Nanobody variants against a bacterial phosphoribosyl-ATP pyrophosphatase

Target, bacterial phosphoribosyl-ATP pyrophosphatase: MTEQNHILDAVYGVILARKATQTENSYTASLMRKGLDSVLKKVGEEATELVIAGKGGVADEVVYEAADLFFHTLLLLSYQDIPLERVYTELRRRFGISGIDEKNSRTT

Starting nanobody, numbered sequentially along its chain: EVQLVESGGGLVQPGRSLTLSCAASGFTYRIIFMGWYRQAPGKQRELVAAIAGGIIEYADSVKGRFTISRDNAKNSIYLQMNSLRPEDTALYYCAAYAFYSTNPYWGQGTQVTVSS

Structure prediction before any mutation:
Amino acid sequence: MTEQNHILDAVYGVILARKATQTENSYTASLMRKGLDSVLKKVGEEATELVIAGKGGVADEVVYEAADLFFHTLLLLSYQDIPLERVYTELRRRFGISGIDEKNSRTT
Amino acid sequence: EVQLVESGGGLVQPGRSLTLSCAASGFTYRIIFMGWYRQAPGKQRELVAAIAGGIIEYADSVKGRFTISRDNAKNSIYLQMNSLRPEDTALYYCAAYAFYSTNPYWGQGTQVTVSS
Repeated sequence: MTEQNHILDAVYGVILARKATQTENSYTASLMRKGLDSVLKKVGEEATELVIAGKGGVADEVVYEAADLFFHTLLLLSYQDIPLERVYTELRRRFGISGIDEKNSRTT
Repeated sequence: EVQLVESGGGLVQPGRSLTLSCAASGFTYRIIFMGWYRQAPGKQRELVAAIAGGIIEYADSVKGRFTISRDNAKNSIYLQMNSLRPEDTALYYCAAYAFYSTNPYWGQGTQVTVSS
């Protein structure tokens, strides 16, 4: 098992797990039960809050709202069954970076 | 071939403890989540405990009684179950998500029965 998991990868794994159990009393499960439009609305709201925080110029507020936007973006990806890896691949393409070895690094 | 193998289930009296183990093998991509689910007869499968990177989560019903841990060298997770109650009786499954997918891999399950 590789130890290269970033915090966003870990958060995405938690979101996937929460999606898989509808009996969990969590924000993730609750929002997904409301449907796609509710998930999309949250993404738009958090993007707006980030804009407001950016205009305000207080770093901790920008960090807070950026984290919220990242979280709800991951939630949308999970809702639509889009692996987070697909986003990494697109970003690498934009920067001319060929694929990353995502397999576990092990001595065998 | 990808495998998740659970062990450690059994019949125990209320108030006693068990430790479940799950060993993962055959994964060629990063595992981004591992966790324990359980399913009692007539009920839906529920998340019991999870570990993803540095994130650890528990179902409310097991908080303070169960502890999940990970041994990265062995590609394994464990569930220490203390103060077991009859309502903890269930088939306990290990699950994992690989980085490239949104579908979990499941183990076969290990039965825990808590009865006098």

Every structure and binding outcome here comes from prediction, and none is measured.

1. Q: Binder I55 lies against target I7, A10, V11 and V14, binder F99 against target D9, E85, Y88 and E102, and binder Y100 grazes target P83 and E85. What do I55G, F99A and Y100F do?

A: Predicted binding is reduced, so the starting sequence remains the working design. No reliable pose emerges. Stripping the large hydrophobic side chains from 55 and 99 probably costs more than removing the hydroxyl at 100.

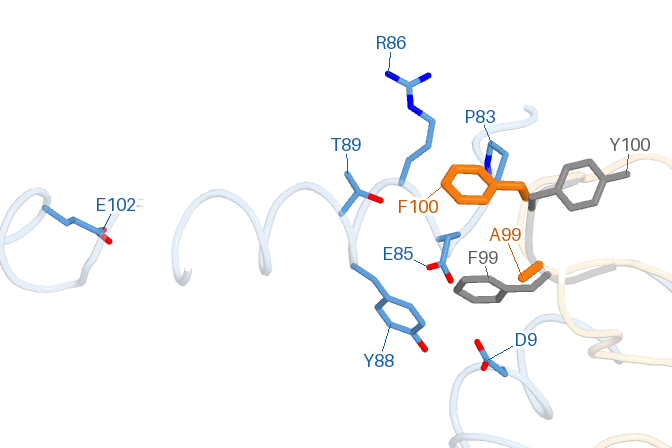
F99A and Y100F near target D9, P83, E85 and Y88, with old side chains gray, new ones orange and target residues blue. The close-ups each come from a single predicted structure, whose polar contacts are dashed; the discussion ignores those that don't recur across predictions.

2. Q: Binder R30 hydrogen-bonds to target N5 and forms salt bridges with target D9 and E102, while binder E57 pairs with target R18. How does a variant with R30G and E57R rank?

A: It ranks far worse and cannot be placed on the target with confidence. Both positions give up their charge pairing, and arginine at 57 may also repel target R18.

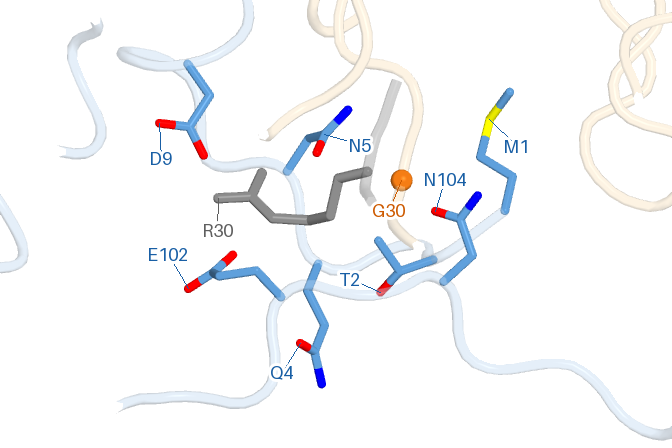
R30G, laid onto the earlier pose, near target N5, D9 and E102.

3. Q: Binder R30 engages target N5, D9 and E102, and binder T102 rests on target L16, D81 and P83. What follows from R30K with T102D?

A: Predicted binding is greatly reduced, and the pose is uncertain. Lysine keeps the charge but may miss arginine's bonding geometry, while aspartate at 102 would put a negative charge beside target D81. Either could be responsible.

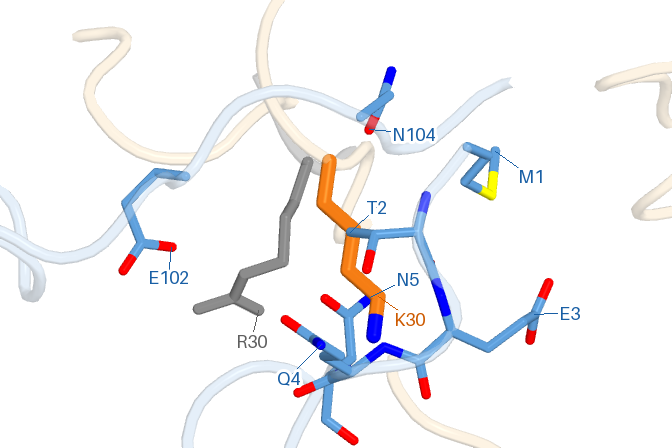
R30K, laid onto the earlier pose, near target E3, N5 and E102.

4. Q: Binder Y97 covers target L16 and A17 and hydrogen-bonds to the L16 backbone. What if Y97P joins R30I and T102I, which alter the binder's contacts around target D9 and D81 respectively?

A: The combination is predicted to be very harmful, and no dependable pose results. Proline removes the aromatic ring and may distort CDR3, though its effect cannot be separated from those of the isoleucines.

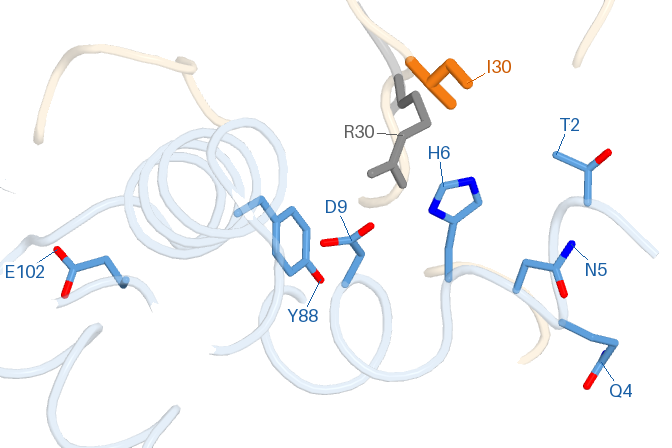
R30I near target N5, D9 and E102.

5. Q: In the binder's CDR1, G26 has no lasting target contact, and I32 touches target D9 and G13. What is the effect of G26L and I32R?

A: Predicted binding is essentially unchanged, and neither is kept. Binder R32 forms salt bridges with target D9 and E85 and meets target Y12 and G13. The pose shifts, bringing the framework onto target A20 and Q22, but the losses include binder R30's bridge to target D9. Gains and losses seem to cancel.

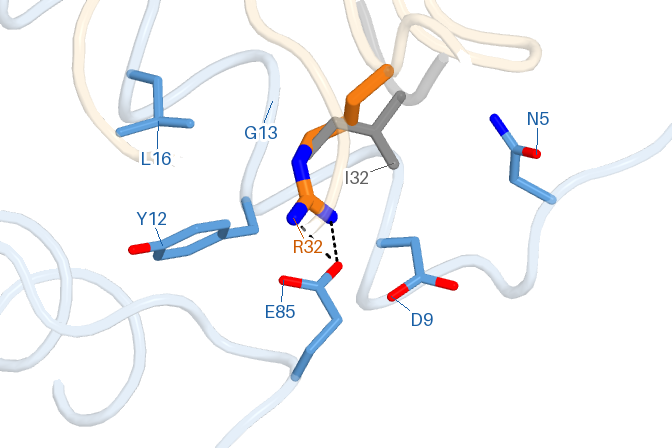
I32R near target D9, Y12, G13 and E85.

6. Q: Binder F33 sits over target G13 and A17, and binder I55, in CDR2, over target I7, A10, V11 and V14. How do F33I and I55L fare?

A: They are predicted to be harmless, but the working design stays as it is. Binder L55 keeps the same partners, while I33 meets target G13 and V14. This nonpolar helix face apparently accepts more than one hydrophobic shape.

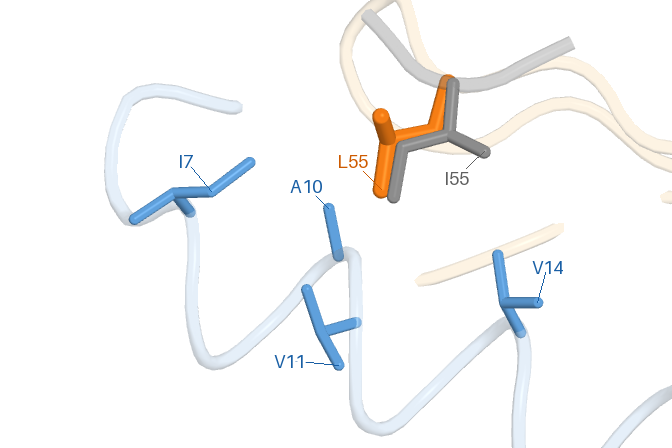
I55L near target I7, A10, V11 and V14.

7. Q: Binder Y29 leans on target E102, and binder F99 on target D9, E85, Y88 and E102. What comes of Y29P and F99H?

A: Predicted binding is improved, and both enter the working design. Binder P29 makes no persistent contact, while H99 touches and hydrogen-bonds to target E85. Proline may stiffen CDR1, but the contacts alone do not explain the gain.

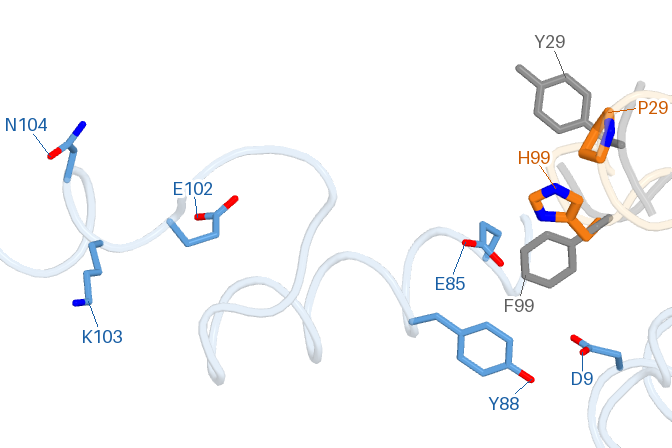
F99H and Y29P near target D9, E85, Y88 and E102.

8. Q: Binder P29 has no regular partner, binder Y97 contacts target L16 and A17, and binder Y100 brushes target P83 and E85. Where do P29Y, Y97F and Y100N leave the ranking?

A: The variant ranks about the same and is not adopted. All three positions keep their contact patterns, and the framework adds contacts with target T21 and Q22. This suggests that the ring at 97 matters more than its hydroxyl.

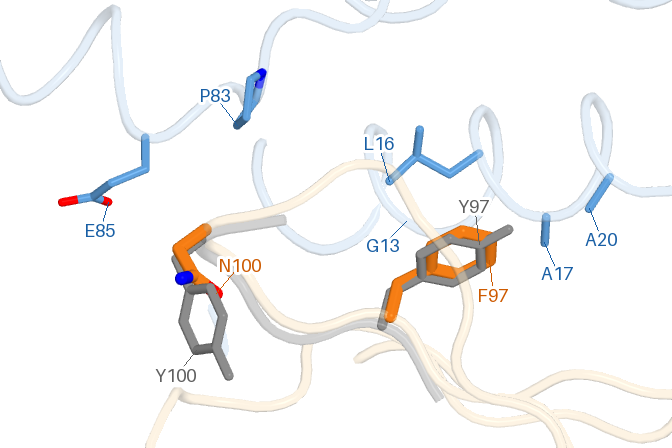
Y97F and Y100N near target L16, A17, P83 and E85.

9. Q: Binder R30 now pairs with target E3 and D9 and hydrogen-bonds to target N5, while binder F33 covers target G13 and A17. What happens with R30N and F33N?

A: They are predicted to impair binding severely, leaving no trustworthy pose. Asparagine cannot form salt bridges at 30, and at 33 it would press a polar amide against a nonpolar surface, which is probably costly.

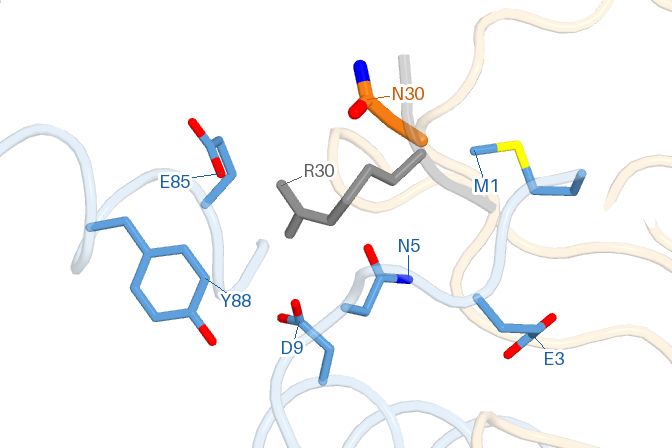
R30N near target E3, N5 and D9.

10. Q: Binder H99 hydrogen-bonds to target E85, and binder Y100 only skims target P83 and E85. How does a variant carrying H99F and Y100N compare?

A: It ranks better and becomes the working design. Binder F99 settles against target L84, E85 and Y88, and binder N100 against target E85. Broader nonpolar packing plausibly outweighs the lost hydrogen bond, although the asparagine may contribute too.

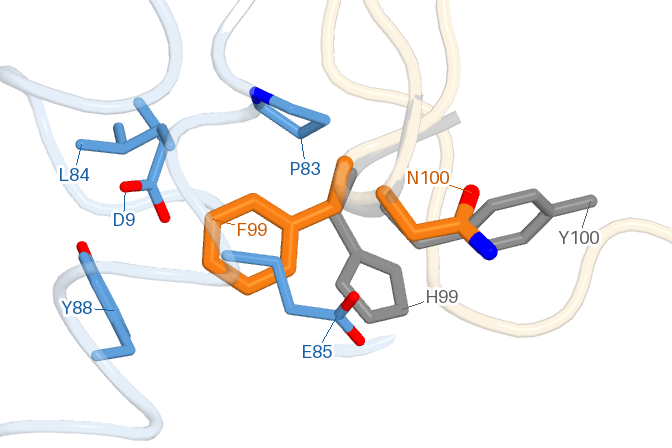
H99F and Y100N near target L84, E85 and Y88.

11. Q: Binder R30 engages target E3, N5 and D9, binder F33 meets target G13, V14 and A17, and binder F99 meets target L84, E85 and Y88. What do R30L, F33L and F99L do?

A: They leave predicted binding about unchanged and are not carried forward. Binder L30 scarcely reaches the target, but L33 and L99 keep the phenylalanines' partners. New hydrogen bonds, from binder L99 and Y37 to the backbones of target E85 and A17, may offset the lost salt bridges.

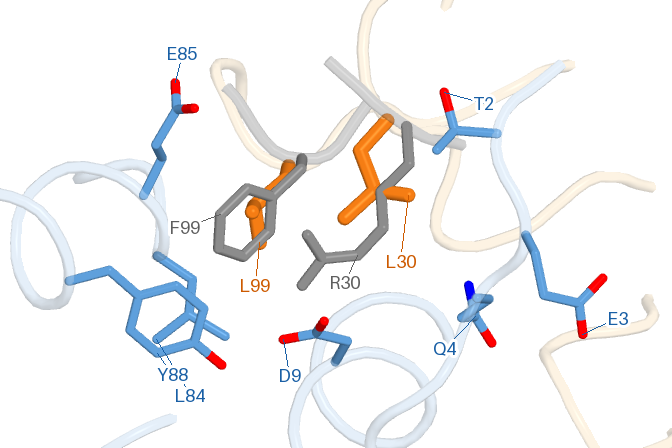
F99L and R30L near target E3, D9, L84, E85 and Y88.

12. Q: Binder F99 rests against target L84, E85 and Y88, with binder N100 also on target E85. What is predicted for F99S and N100G?

A: The pair is predicted to be harmful. Both new residues make only glancing contact, and binder R30 loses its salt bridge to target E3. Serine is probably too small and polar for this patch, and glycine may loosen the loop.

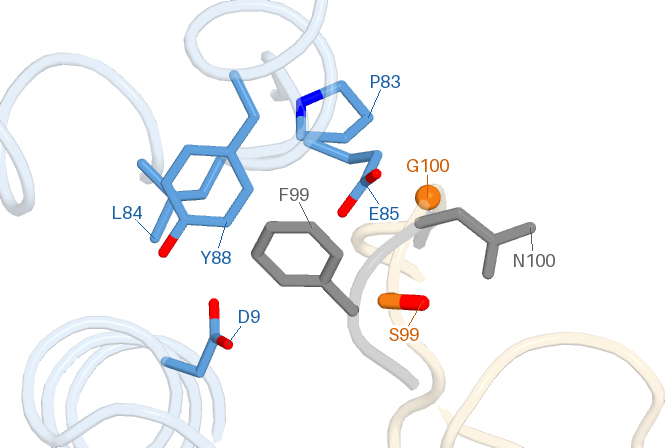
F99S and N100G near target P83, L84, E85 and Y88.

13. Q: The backbone of binder I31 hydrogen-bonds to target N5, and binder F99 covers target L84, E85 and Y88. How do I31Y and F99K rank?

A: They rank far worse. Binder Y31 keeps the backbone bond, and K99 gains salt bridges with target D9 and E85 but leaves target L84. Binder R30 loses its own bridge to target D9. Competing for that acid may be a poor exchange for hydrophobic packing, though the tyrosine could share the blame.

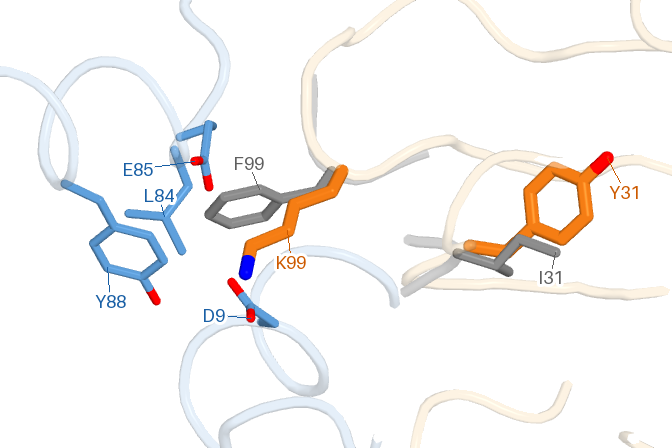
F99K and I31Y near target D9, L84, E85 and Y88.

14. Q: Binder F33 touches target G13, V14 and A17, binder A50 has no stable contact, and binder Y97 lies on target L16 and A17. What results from F33A, A50S and Y97F?

A: They are predicted to improve binding, and all join the working design. Binder A33 retains only target G13, binder S50 grazes target A17, and binder F97 extends to target A20. Framework Y37 and R45 gain hydrogen bonds to target A17 and T21. Less bulk may let the framework approach the helix, but no single replacement can be credited.

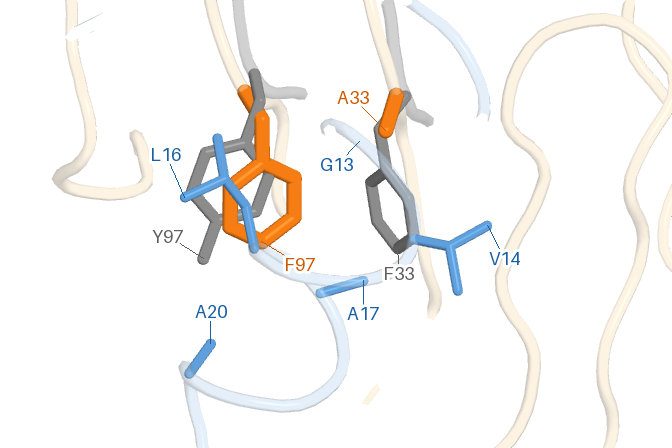
Y97F and F33A near target G13, L16, A17 and A20.

15. Q: Binder R30 contacts target E3, N5 and D9, binder I32 touches target G13, and binder F99 meets target L84, E85 and Y88. What about R30G, I32W and F99S?

A: Predicted binding is reduced. Binder W32 reaches target D9, but binder G30 loses contact, S99 only brushes target E85, and binder N100 slips off that residue. The tryptophan apparently cannot make up for the side chains removed.

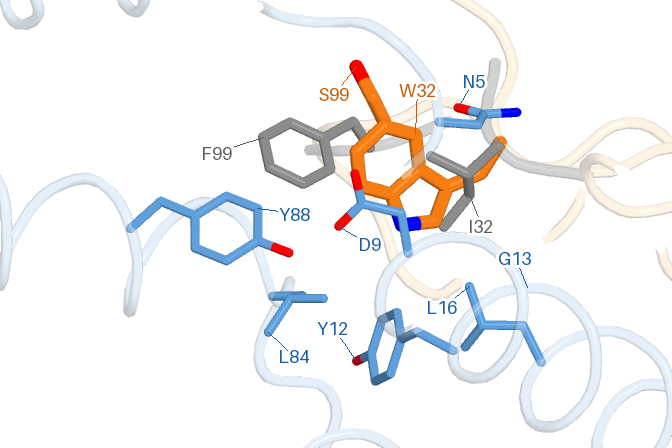
I32W and F99S near target D9, G13, L84 and Y88.

16. Q: Binder S50 lightly touches target A17, as binder S101 does target L16 and P83. What is the effect of S50W and S101W?

A: Predicted binding is sharply reduced, so the working design stands. Binder W50 presses on target V14 and A17, binder W101 stays peripheral, and framework R45 moves its hydrogen bonding from target T21 to Q22. The contacts do not explain so large a drop, though crowding at 50 is possible.

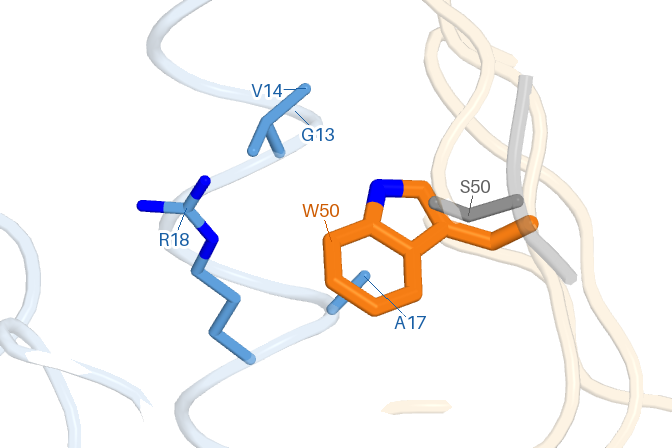
S50W near target G13, V14, A17 and R18.

The best design overall is variant 14, which carries Y29P, F33A, A50S, Y97F and Y100N. It ranks far better than the start, and its predicted interface is confident.

Final sequence: EVQLVESGGGLVQPGRSLTLSCAASGFTPRIIAMGWYRQAPGKQRELVASIAGGIIEYADSVKGRFTISRDNAKNSIYLQMNSLRPEDTALYYCAAFAFNSTNPYWGQGTQVTVSS

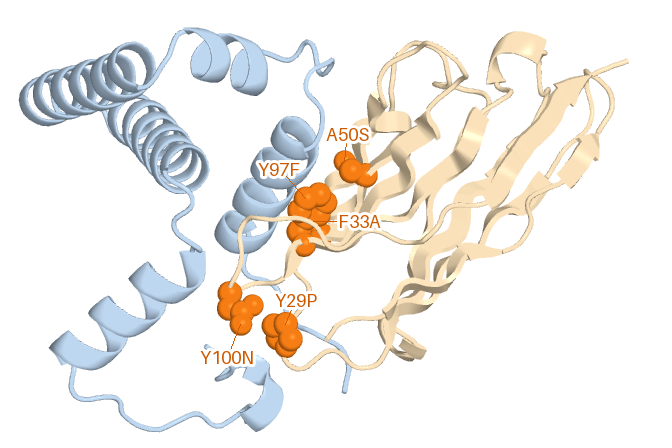
The whole final complex, with the target pale blue, the binder pale orange and side chains that differ from the start as orange spheres.

For this target, the predictions favor hydrophobic cover on its helices: isoleucine or leucine at binder 55 against target A10, V11 and V14, an aromatic ring at binder 97 against target L16 and A17, and phenylalanine, or perhaps leucine, at binder 99 against target L84, E85 and Y88. Binder 33 accepts several nonpolar sizes. The best-ranked combination keeps 33 and 50 small, with framework Y37, Q44 and R45 lying along the target from A17 to T23.

Around this core, they favor polar partners: binder E57 for target R18, binder T102 for target D81, and binder R30 for target N5 and D9, although leucine at 30 is tolerated in one combination. Judging from replacements made only in groups, they disfavor glycine at binder 30 or 55, asparagine at 33, proline at 97, small or positively charged residues at 99, charge reversal at 57, aspartate or isoleucine at 102, and paired tryptophans at 50 and 101.